The target is peptide-methionine (R)-S-oxide reductase.

Target sequence: MTNTDDNTEKLSKEAHYVTQEQGTEPAFSGEYLDHKADGTYTCVVCGTELFDSDTKFESGTGWPSFSKARTDNIELQADKLRGMERTEVVCAHCDAHLGHVFDDGPTDDDNTDVPPTGKRYCINSAALEFKESTDEEQS

Starting nanobody (VHH), numbered sequentially along the chain: QLQLVESGGGLVQAGGSLRLSCTASGSTDYEGWFRQGPGKEREFVAYIDLISGITYYADSVKGRFTISRDNAKNTLYLQMNSLKSEDTAVYYCAAWEEGRPFYQPVWGKGTRVTVSS

Predicted structure:
Amino acid sequence: MTNTDDNTEKLSKEAHYVTQEQGTEPAFSGEYLDHKADGTYTCVVCGTELFDSDTKFESGTGWPSFSKARTDNIELQADKLRGMERTEVVCAHCDAHLGHVFDDGPTDDDNTDVPPTGKRYCINSAALEFKESTDEEQS
Amino acid sequence: QLQLVESGGGLVQAGGSLRLSCTASGSTDYEGWFRQGPGKEREFVAYIDLISGITYYADSVKGRFTISRDNAKNTLYLQMNSLKSEDTAVYYCAAWEEGRPFYQPVWGKGTRVTVSS
Repeated sequence: MTNTDDNTEKLSKEAHYVTQEQGTEPAFSGEYLDHKADGTYTCVVCGTELFDSDTKFESGTGWPSFSKARTDNIELQADKLRGMERTEVVCAHCDAHLGHVFDDGPTDDDNTDVPPTGKRYCINSAALEFKESTDEEQS
Repeated sequence: QLQLVESGGGLVQAGGSLRLSCTASGSTDYEGWFRQGPGKEREFVAYIDLISGITYYADSVKGRFTISRDNAKNTLYLQMNSLKSEDTAVYYCAAWEEGRPFYQPVWGKGTRVTVSS
């Protein structure tokens, strides 16, 4: 791919703002906040698989939350703002901004249905698309 | 602990205007207004990312409501114009504490807005 126009010109204005300008979608507004279907969340820009539905949990923060990422498909970058540390999560294949990861996620001591990694990947819905697992599980 | 105090609610006729205020006791990264109408779940109204200055609005209020902030006073405003009966709700300020974006927000106690026809 030598022409980024093909991948980014198809984006909604909100998806472009989030992924290309490091924006944040409003809390409690995102398409995938309450989404519960089985499948895989992919990068809206390049289609790379980023999060599995079985890692998604309710955090109460107003953004989709995952306890585990497909680690080879994301990159973490340090982000210090106003004296507080944050870790930015970007797509490893296209550098799209996805959100942030925090150390307050589910652990072994929590009664949870997701992997107890201690991590909370707090991700903008506008950075994601969803691929249902029905047809692809048959392969 | 971060505390939020709203004010400015009241009774207003349809087509009228009100300005809501929310004063924060500490520093925040994101602030917003939400509302809960009778028998409804709390819904998003307007939001400001204080890092970038970018604002967002629910479709139902675009062009009628304006969110703004006076950073020197740590005070968030919601200017509500062209009010409709559907805007009747308790309006809540919400804030995400500085350096803790994307954690659970702190909520104010709310201020009631009633729009009469």

The structures and binding effects described here may be plausible, but all are computed, not measured.

## Step 1: p.Pro105Thr

With p.Pro105Thr on the binder, predicted affinity decreases relative to the template, meaning the best design so far (here, the starting nanobody). Pro105 only grazes target Phe28, Gly60 and Thr61, yet the threonine variant cannot be placed reliably on the target. Such light contacts hardly explain the loss, so the proline ring may matter more for holding the binder loop in shape.

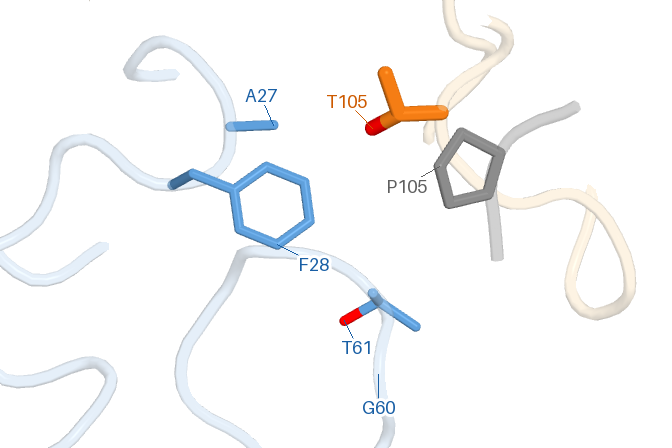
Close-up of p.Pro105Thr, with the old side chain in gray, the new one in orange, and target Ala27, Phe28, Gly60 and Thr61 in blue. Each close-up shows one of several predicted models, with close polar atoms joined by dashes; the description keeps to bonds found in a majority of the models.

## Step 2: p.Tyr47Asp

The predicted binding outlook for p.Tyr47Asp is negative. Binder Tyr47 rests against target Pro26, and with aspartate the model finds no dependable binding arrangement. Aromatic rings stack well on proline, and a short, charged side chain is probably a poor cover for that nonpolar surface.

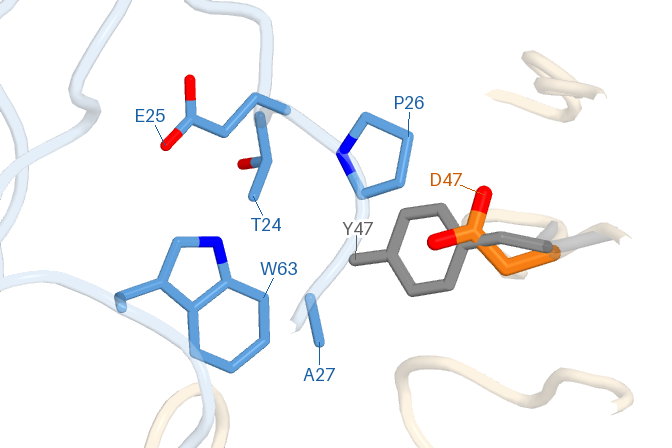
The p.Tyr47Asp variant laid onto the template's pose, near target Pro26, Ala27 and Trp63.

## Step 3: p.Ile51Tyr

Variant p.Ile51Tyr behaves in the model as a severely compromised binder. Ile51 sits against target Leu81, an ordinary aliphatic pairing, whereas the tyrosine variant has no trustworthy placement. The longer, rigid ring may simply not fit.

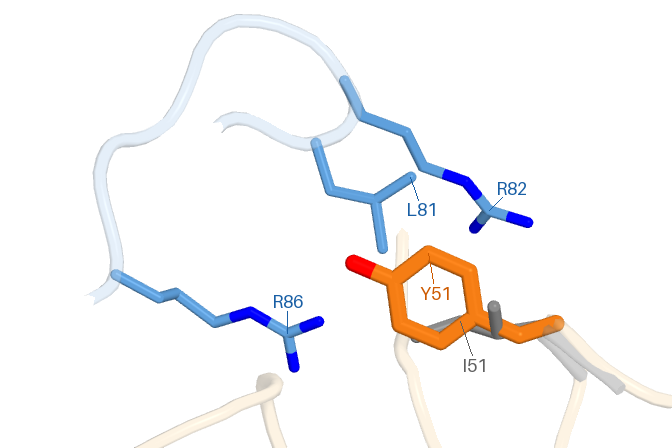
The p.Ile51Tyr variant laid onto the template's pose, near target Leu81, Arg82 and Arg86.

## Step 4: p.Tyr103Trp

For p.Tyr103Trp, the prediction on this target is a large impairment. Binder Tyr103 lies against target Phe102, Asp104 and Arg120, and with tryptophan the geometry of the complex becomes uncertain. Being aromatic is apparently not enough, perhaps because the indole is too broad for the site.

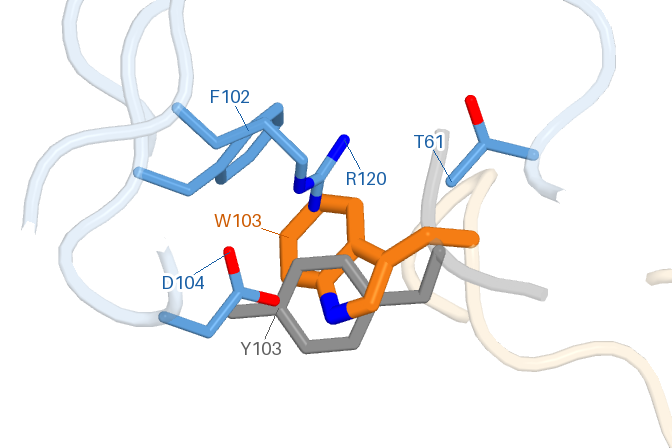
Close-up of p.Tyr103Trp with target Thr61, Phe102, Asp104 and Arg120.

## Step 5: p.Phe102Ile

The p.Phe102Ile variant is predicted to bind the target worse. The binder's Phe102 occupies a pocket formed by target Thr24, Trp63, His100, Cys122 and the target's own Phe102, while its backbone hydrogen-bonds to target Arg120. Isoleucine yields no convincing pose. It plausibly fills the pocket less well and offers no polar interaction in return. The starting nanobody is still the template.

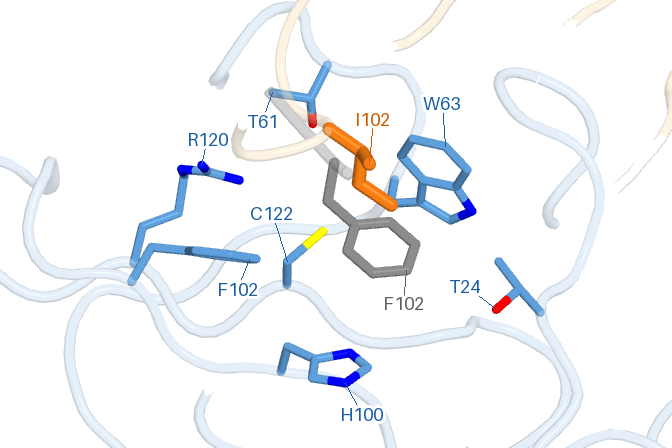
The p.Phe102Ile variant laid onto the template's pose, among target Thr24, Trp63, His100, Phe102 and Cys122.

## Step 6: p.Tyr47Phe

When p.Tyr47Phe is introduced, the modelled complex is much tighter. The ring keeps its contact with target Pro26 and adds Ala27. Elsewhere, binder Tyr30 comes to rest on target Trp63, and binder Pro101 loses its packing against target Arg86.

Only a hydroxyl has been removed. Together with the aspartate result, this suggests that the patch prefers a wholly nonpolar ring, since a polar group is costly to strip of water unless it finds a partner. Phe47 is carried into the template.

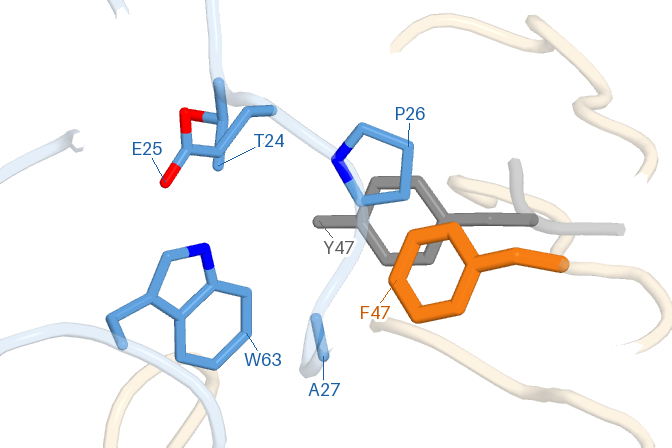
Close-up of p.Tyr47Phe with target Pro26, Ala27 and Trp63.

## Step 7: p.Pro101Tyr

With p.Pro101Tyr on the binder, computed affinity falls sharply relative to the new template. Pro101 there leans on target Met84. Tyrosine instead touches target Phe102, hydrogen-bonds to the backbone of target Glu85, and uses its own backbone to bond to target Arg120. Binder Phe47 also picks up target Trp63.

These contacts look attractive and do not explain the result. Fitting a large ring in place of proline could strain the loop.

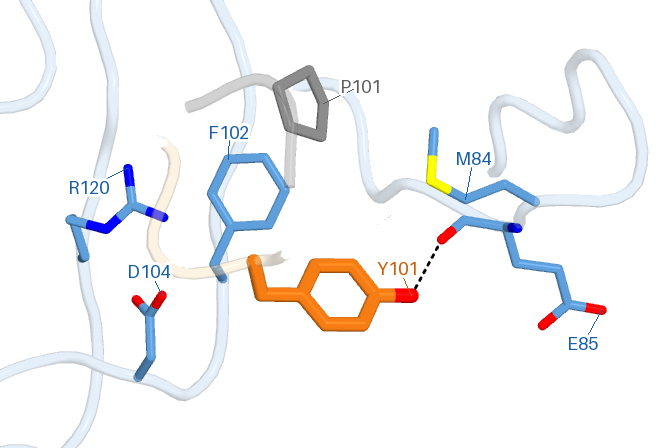
Close-up of p.Pro101Tyr, with the old binder laid onto the new pose near target Met84, Glu85, Phe102 and Arg120.

## Step 8: p.Tyr103Lys

The computed binding outlook for p.Tyr103Lys is negative. In the current template, Tyr103 packs against target Phe102, and lysine trades that for a salt bridge with target Asp104. An ion pair competing with water may be worth less than the ring contact. Since tryptophan also loses, the site seems to suit a ring of tyrosine's size.

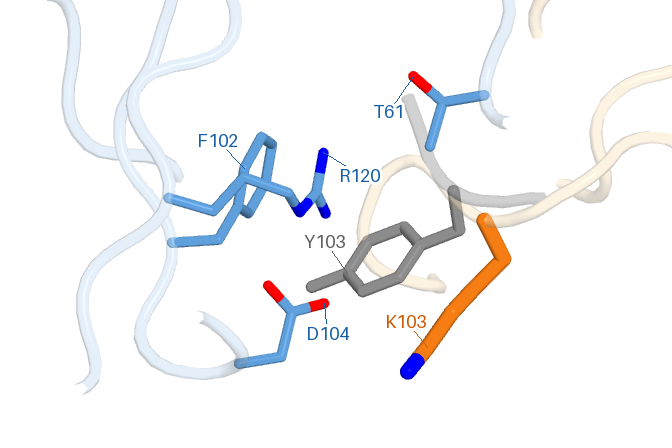
Close-up of p.Tyr103Lys with target Phe102, Asp104 and Arg120.

## Step 9: p.Pro101Thr

Variant p.Pro101Thr is predicted to behave about the same as the template. Threonine gives up proline's contact with target Met84 and only brushes target Trp63 and Arg86. The Met84 contact therefore looks dispensable, and the trouble with tyrosine is more likely its bulk than the loss of proline. The template keeps Pro101.

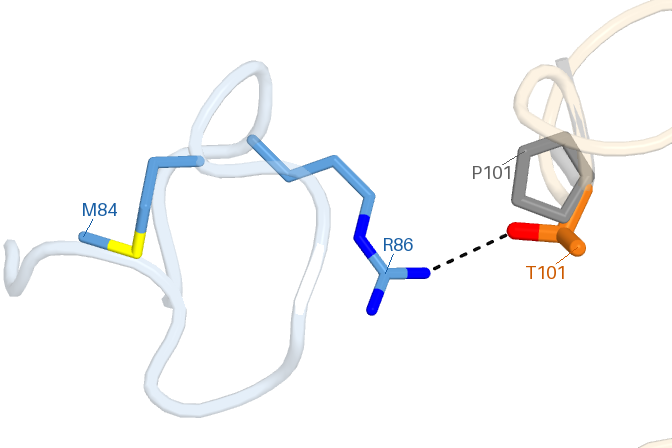
Close-up of p.Pro101Thr with target Met84 and Arg86.

## Step 10: p.Trp96Gln

On this target, p.Trp96Gln is expected to be a major impairment. Binder Trp96 spreads across target Ala27, Phe28 and Trp63 and hydrogen-bonds to the backbone of target Thr61. With glutamine, the model cannot settle on a complex. An amide can donate a hydrogen bond too, so the broad indole surface is probably what is missed.

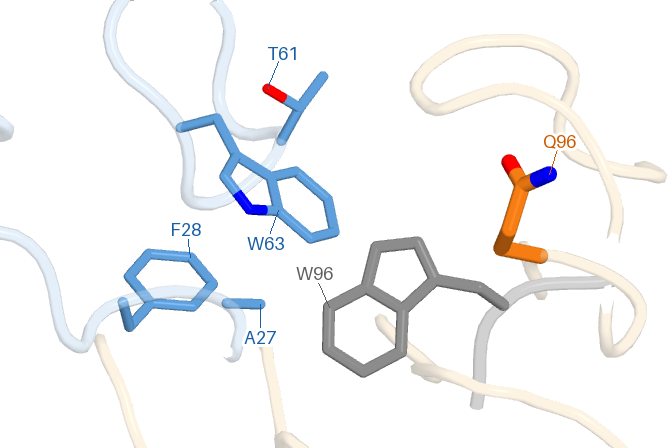
Close-up of p.Trp96Gln with target Ala27, Phe28, Thr61 and Trp63.

## Step 11: p.Ile54Arg

The p.Ile54Arg variant is predicted to bind the target better. Isoleucine only packs against target Tyr17, while arginine both packs against it and hydrogen-bonds to it. A long hydrocarbon stem ending in a flat donor group is well suited to doing both. That apparently outweighs the loss of a hydrogen bond from binder Tyr56 to the backbone of target Thr24. Arg54 joins Phe47 in the template.

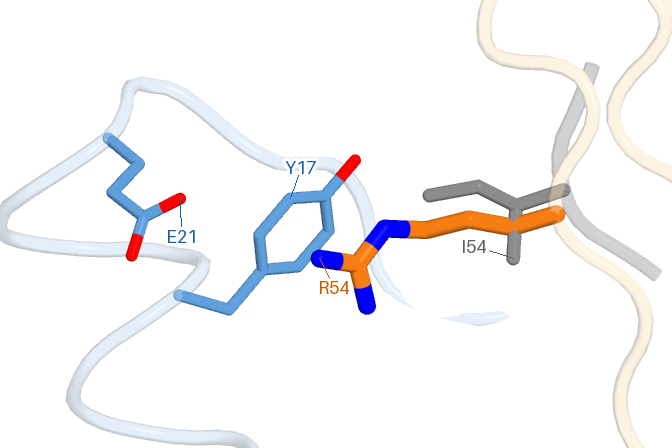
Close-up of p.Ile54Arg with target Tyr17 and Glu21.

## Step 12: p.Arg54Tyr

When p.Arg54Tyr is introduced, the predicted complex is weaker. The new ring still lies against target Tyr17, but the hydrogen bond is gone. As with isoleucine, packing alone seems to offer less than arginine does.

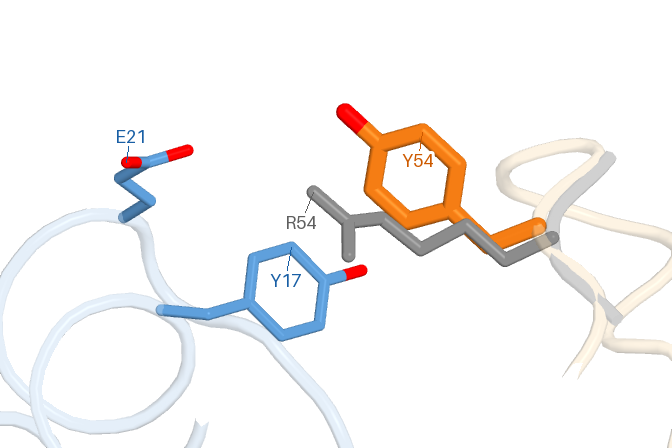
Close-up of p.Arg54Tyr with target Tyr17 and Glu21.

## Step 13: p.Arg54Gln

With p.Arg54Gln on the binder, modelled affinity drops far below the template's. Glutamine also touches target Tyr17 without hydrogen-bonding to it, so a polar tip is not sufficient. Arginine's reach or positive charge may matter, though the contacts do not show why glutamine costs more than tyrosine. Arg54 stays.

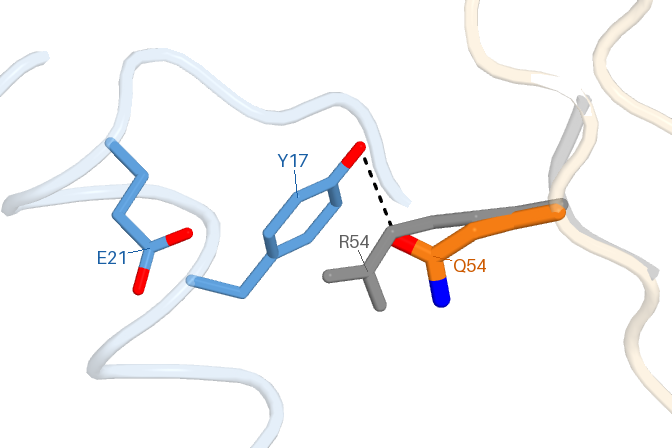
Close-up of p.Arg54Gln with target Tyr17 and Glu21.

## Step 14: p.Phe102Glu

The predicted binding outlook for p.Phe102Glu is positive. Glutamate gives up the ring's contacts with target Thr24 and Trp63, but still packs against target His100, Phe102 and Cys122 and keeps the backbone hydrogen bond to target Arg120. It adds a salt bridge with target Arg86 and a hydrogen bond to His100. Meanwhile, binder Arg54 loses its hydrogen bond to target Tyr17.

For all its aromatic lining, this pocket has polar partners that can satisfy a carboxylate. That probably explains why glutamate makes up for the missing ring where isoleucine does not. The template now carries Phe47, Arg54 and Glu102.

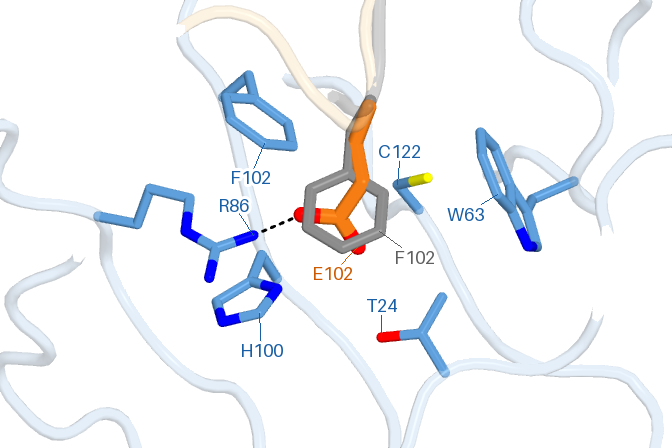
Close-up of p.Phe102Glu with target Trp63, Arg86, His100, Phe102 and Cys122.

## Step 15: p.Tyr56Val

By prediction, p.Tyr56Val is a probable wash on this target. Valine contacts target Pro26 just as tyrosine does. Elsewhere, binder Arg54 gains a salt bridge with target Glu14, binder Pro101 meets target Arg86, and binder Glu102 meets target Trp63, while binder Gln104 loses contact with target Gly60. The reshuffling brings no clear net benefit, and the template keeps Tyr56.

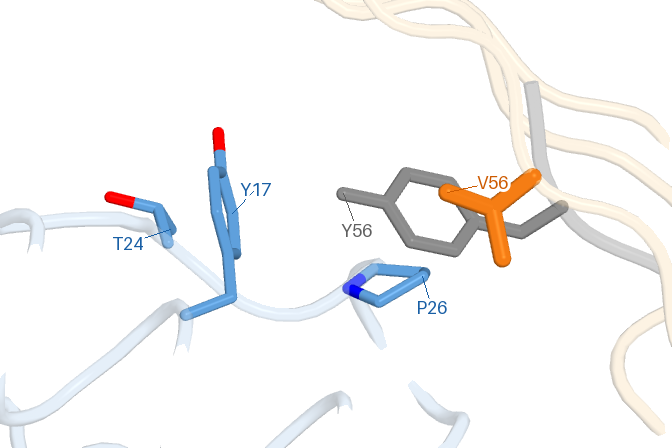
Close-up of p.Tyr56Val with target Tyr17, Thr24 and Pro26.

## Step 16: p.Glu102His

On this target, p.Glu102His is a predicted impairment. Histidine keeps the packing against target His100, Phe102 and Cys122 and the backbone bond to target Arg120, and it also reaches target Thr24. However, the salt bridge with target Arg86 becomes an ordinary hydrogen bond, and the hydrogen bond to His100 disappears. This points to the carboxylate as the source of glutamate's advantage.

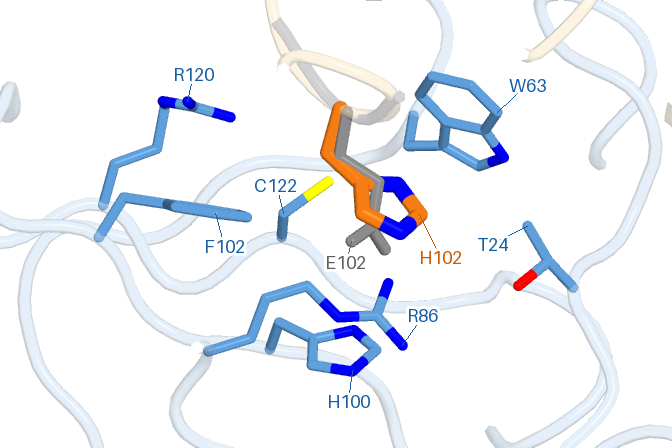
Close-up of p.Glu102His with target Thr24, Arg86, His100, Phe102 and Cys122.

## Step 17: p.Pro101Tyr

Made on the current template, the p.Pro101Tyr variant is predicted to bind the target far worse. Tyrosine swaps proline's contact with target Met84 for packing against target Arg86 and Phe102 and a backbone hydrogen bond to target Arg120. Binder Ile51 now touches Met84, and binder Tyr56 regains its bond to the backbone of target Thr24.

The costs are visible this time: binder Asp29 loses its salt bridge with target Arg82, and binder Glu102 neither packs against nor hydrogen-bonds to target His100. The mutation fares badly in both backgrounds, consistent with a bulky residue disturbing how the loop sits.

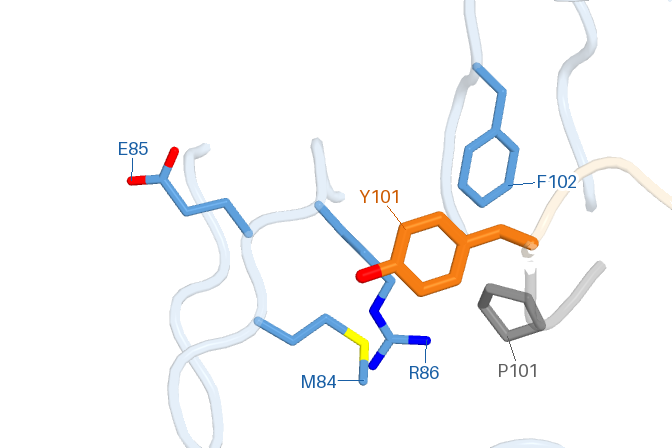
Close-up of p.Pro101Tyr, with the old binder laid onto the new pose near target Met84, Arg86 and Phe102.

## Step 18: p.Glu102Tyr

When p.Glu102Tyr is introduced, the computed complex is weaker. Tyrosine restores the pocket contacts that phenylalanine makes and adds a hydrogen bond to target Thr24, but forfeits the salt bridge with target Arg86 and the hydrogen bond to target His100. Filling the pocket more fully seems to count for less than pairing with those residues, and Glu102 stays.

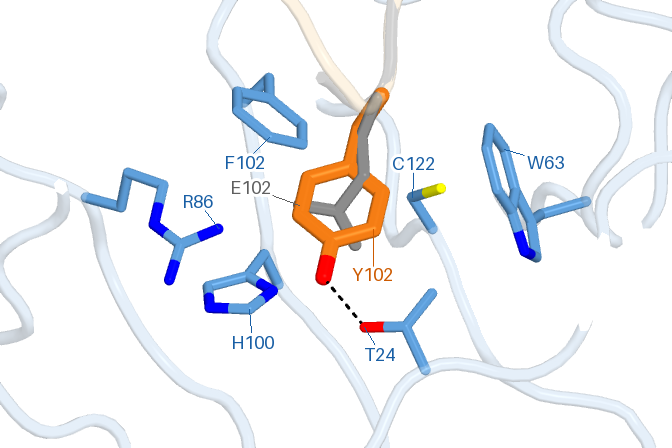
Close-up of p.Glu102Tyr with target Thr24, Trp63, Arg86 and His100.

## The best design and what the target favors

The best design of the series is p.Tyr47Phe/p.Ile54Arg/p.Phe102Glu, predicted to bind far better than the starting nanobody and with a confidently modelled interface.

Final sequence: QLQLVESGGGLVQAGGSLRLSCTASGSTDYEGWFRQGPGKEREFVAFIDLISGRTYYADSVKGRFTISRDNAKNTLYLQMNSLKSEDTAVYYCAAWEEGRPEYQPVWGKGTRVTVSS

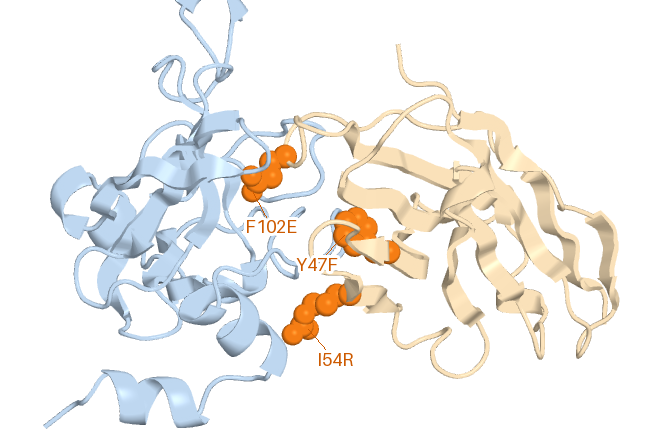
The whole final complex, with the target in pale blue, the binder in pale orange and the side chains that differ from the start as orange spheres.

The predictions favor a binder that covers target Pro26, Ala27, Phe28 and Trp63 with aromatic side chains. Binder position 47 does best with phenylalanine, and position 96 appears to need tryptophan's broad ring. Binder Tyr30, Phe34, Phe44 and Trp107 cover the same patch, but no mutation tests them, nor the salt bridge from binder Asp29 to target Arg82.

Charge is favored where it comes with packing. At binder position 102, glutamate paired with target Arg86 and His100 outranks phenylalanine, histidine and tyrosine. At position 54, arginine is the preferred partner for target Tyr17, although its hydrogen bond does not persist in the final model.

Elsewhere on the binder, the predictions favor keeping Ile51, Tyr103 and Pro105, and they tolerate valine at 56 and threonine at 101. They argue against extra bulk at 51, 101 and 103, against isoleucine at 102, and against replacing the rings at 47, 96 or 103 with polar or charged side chains, even when that buys a salt bridge.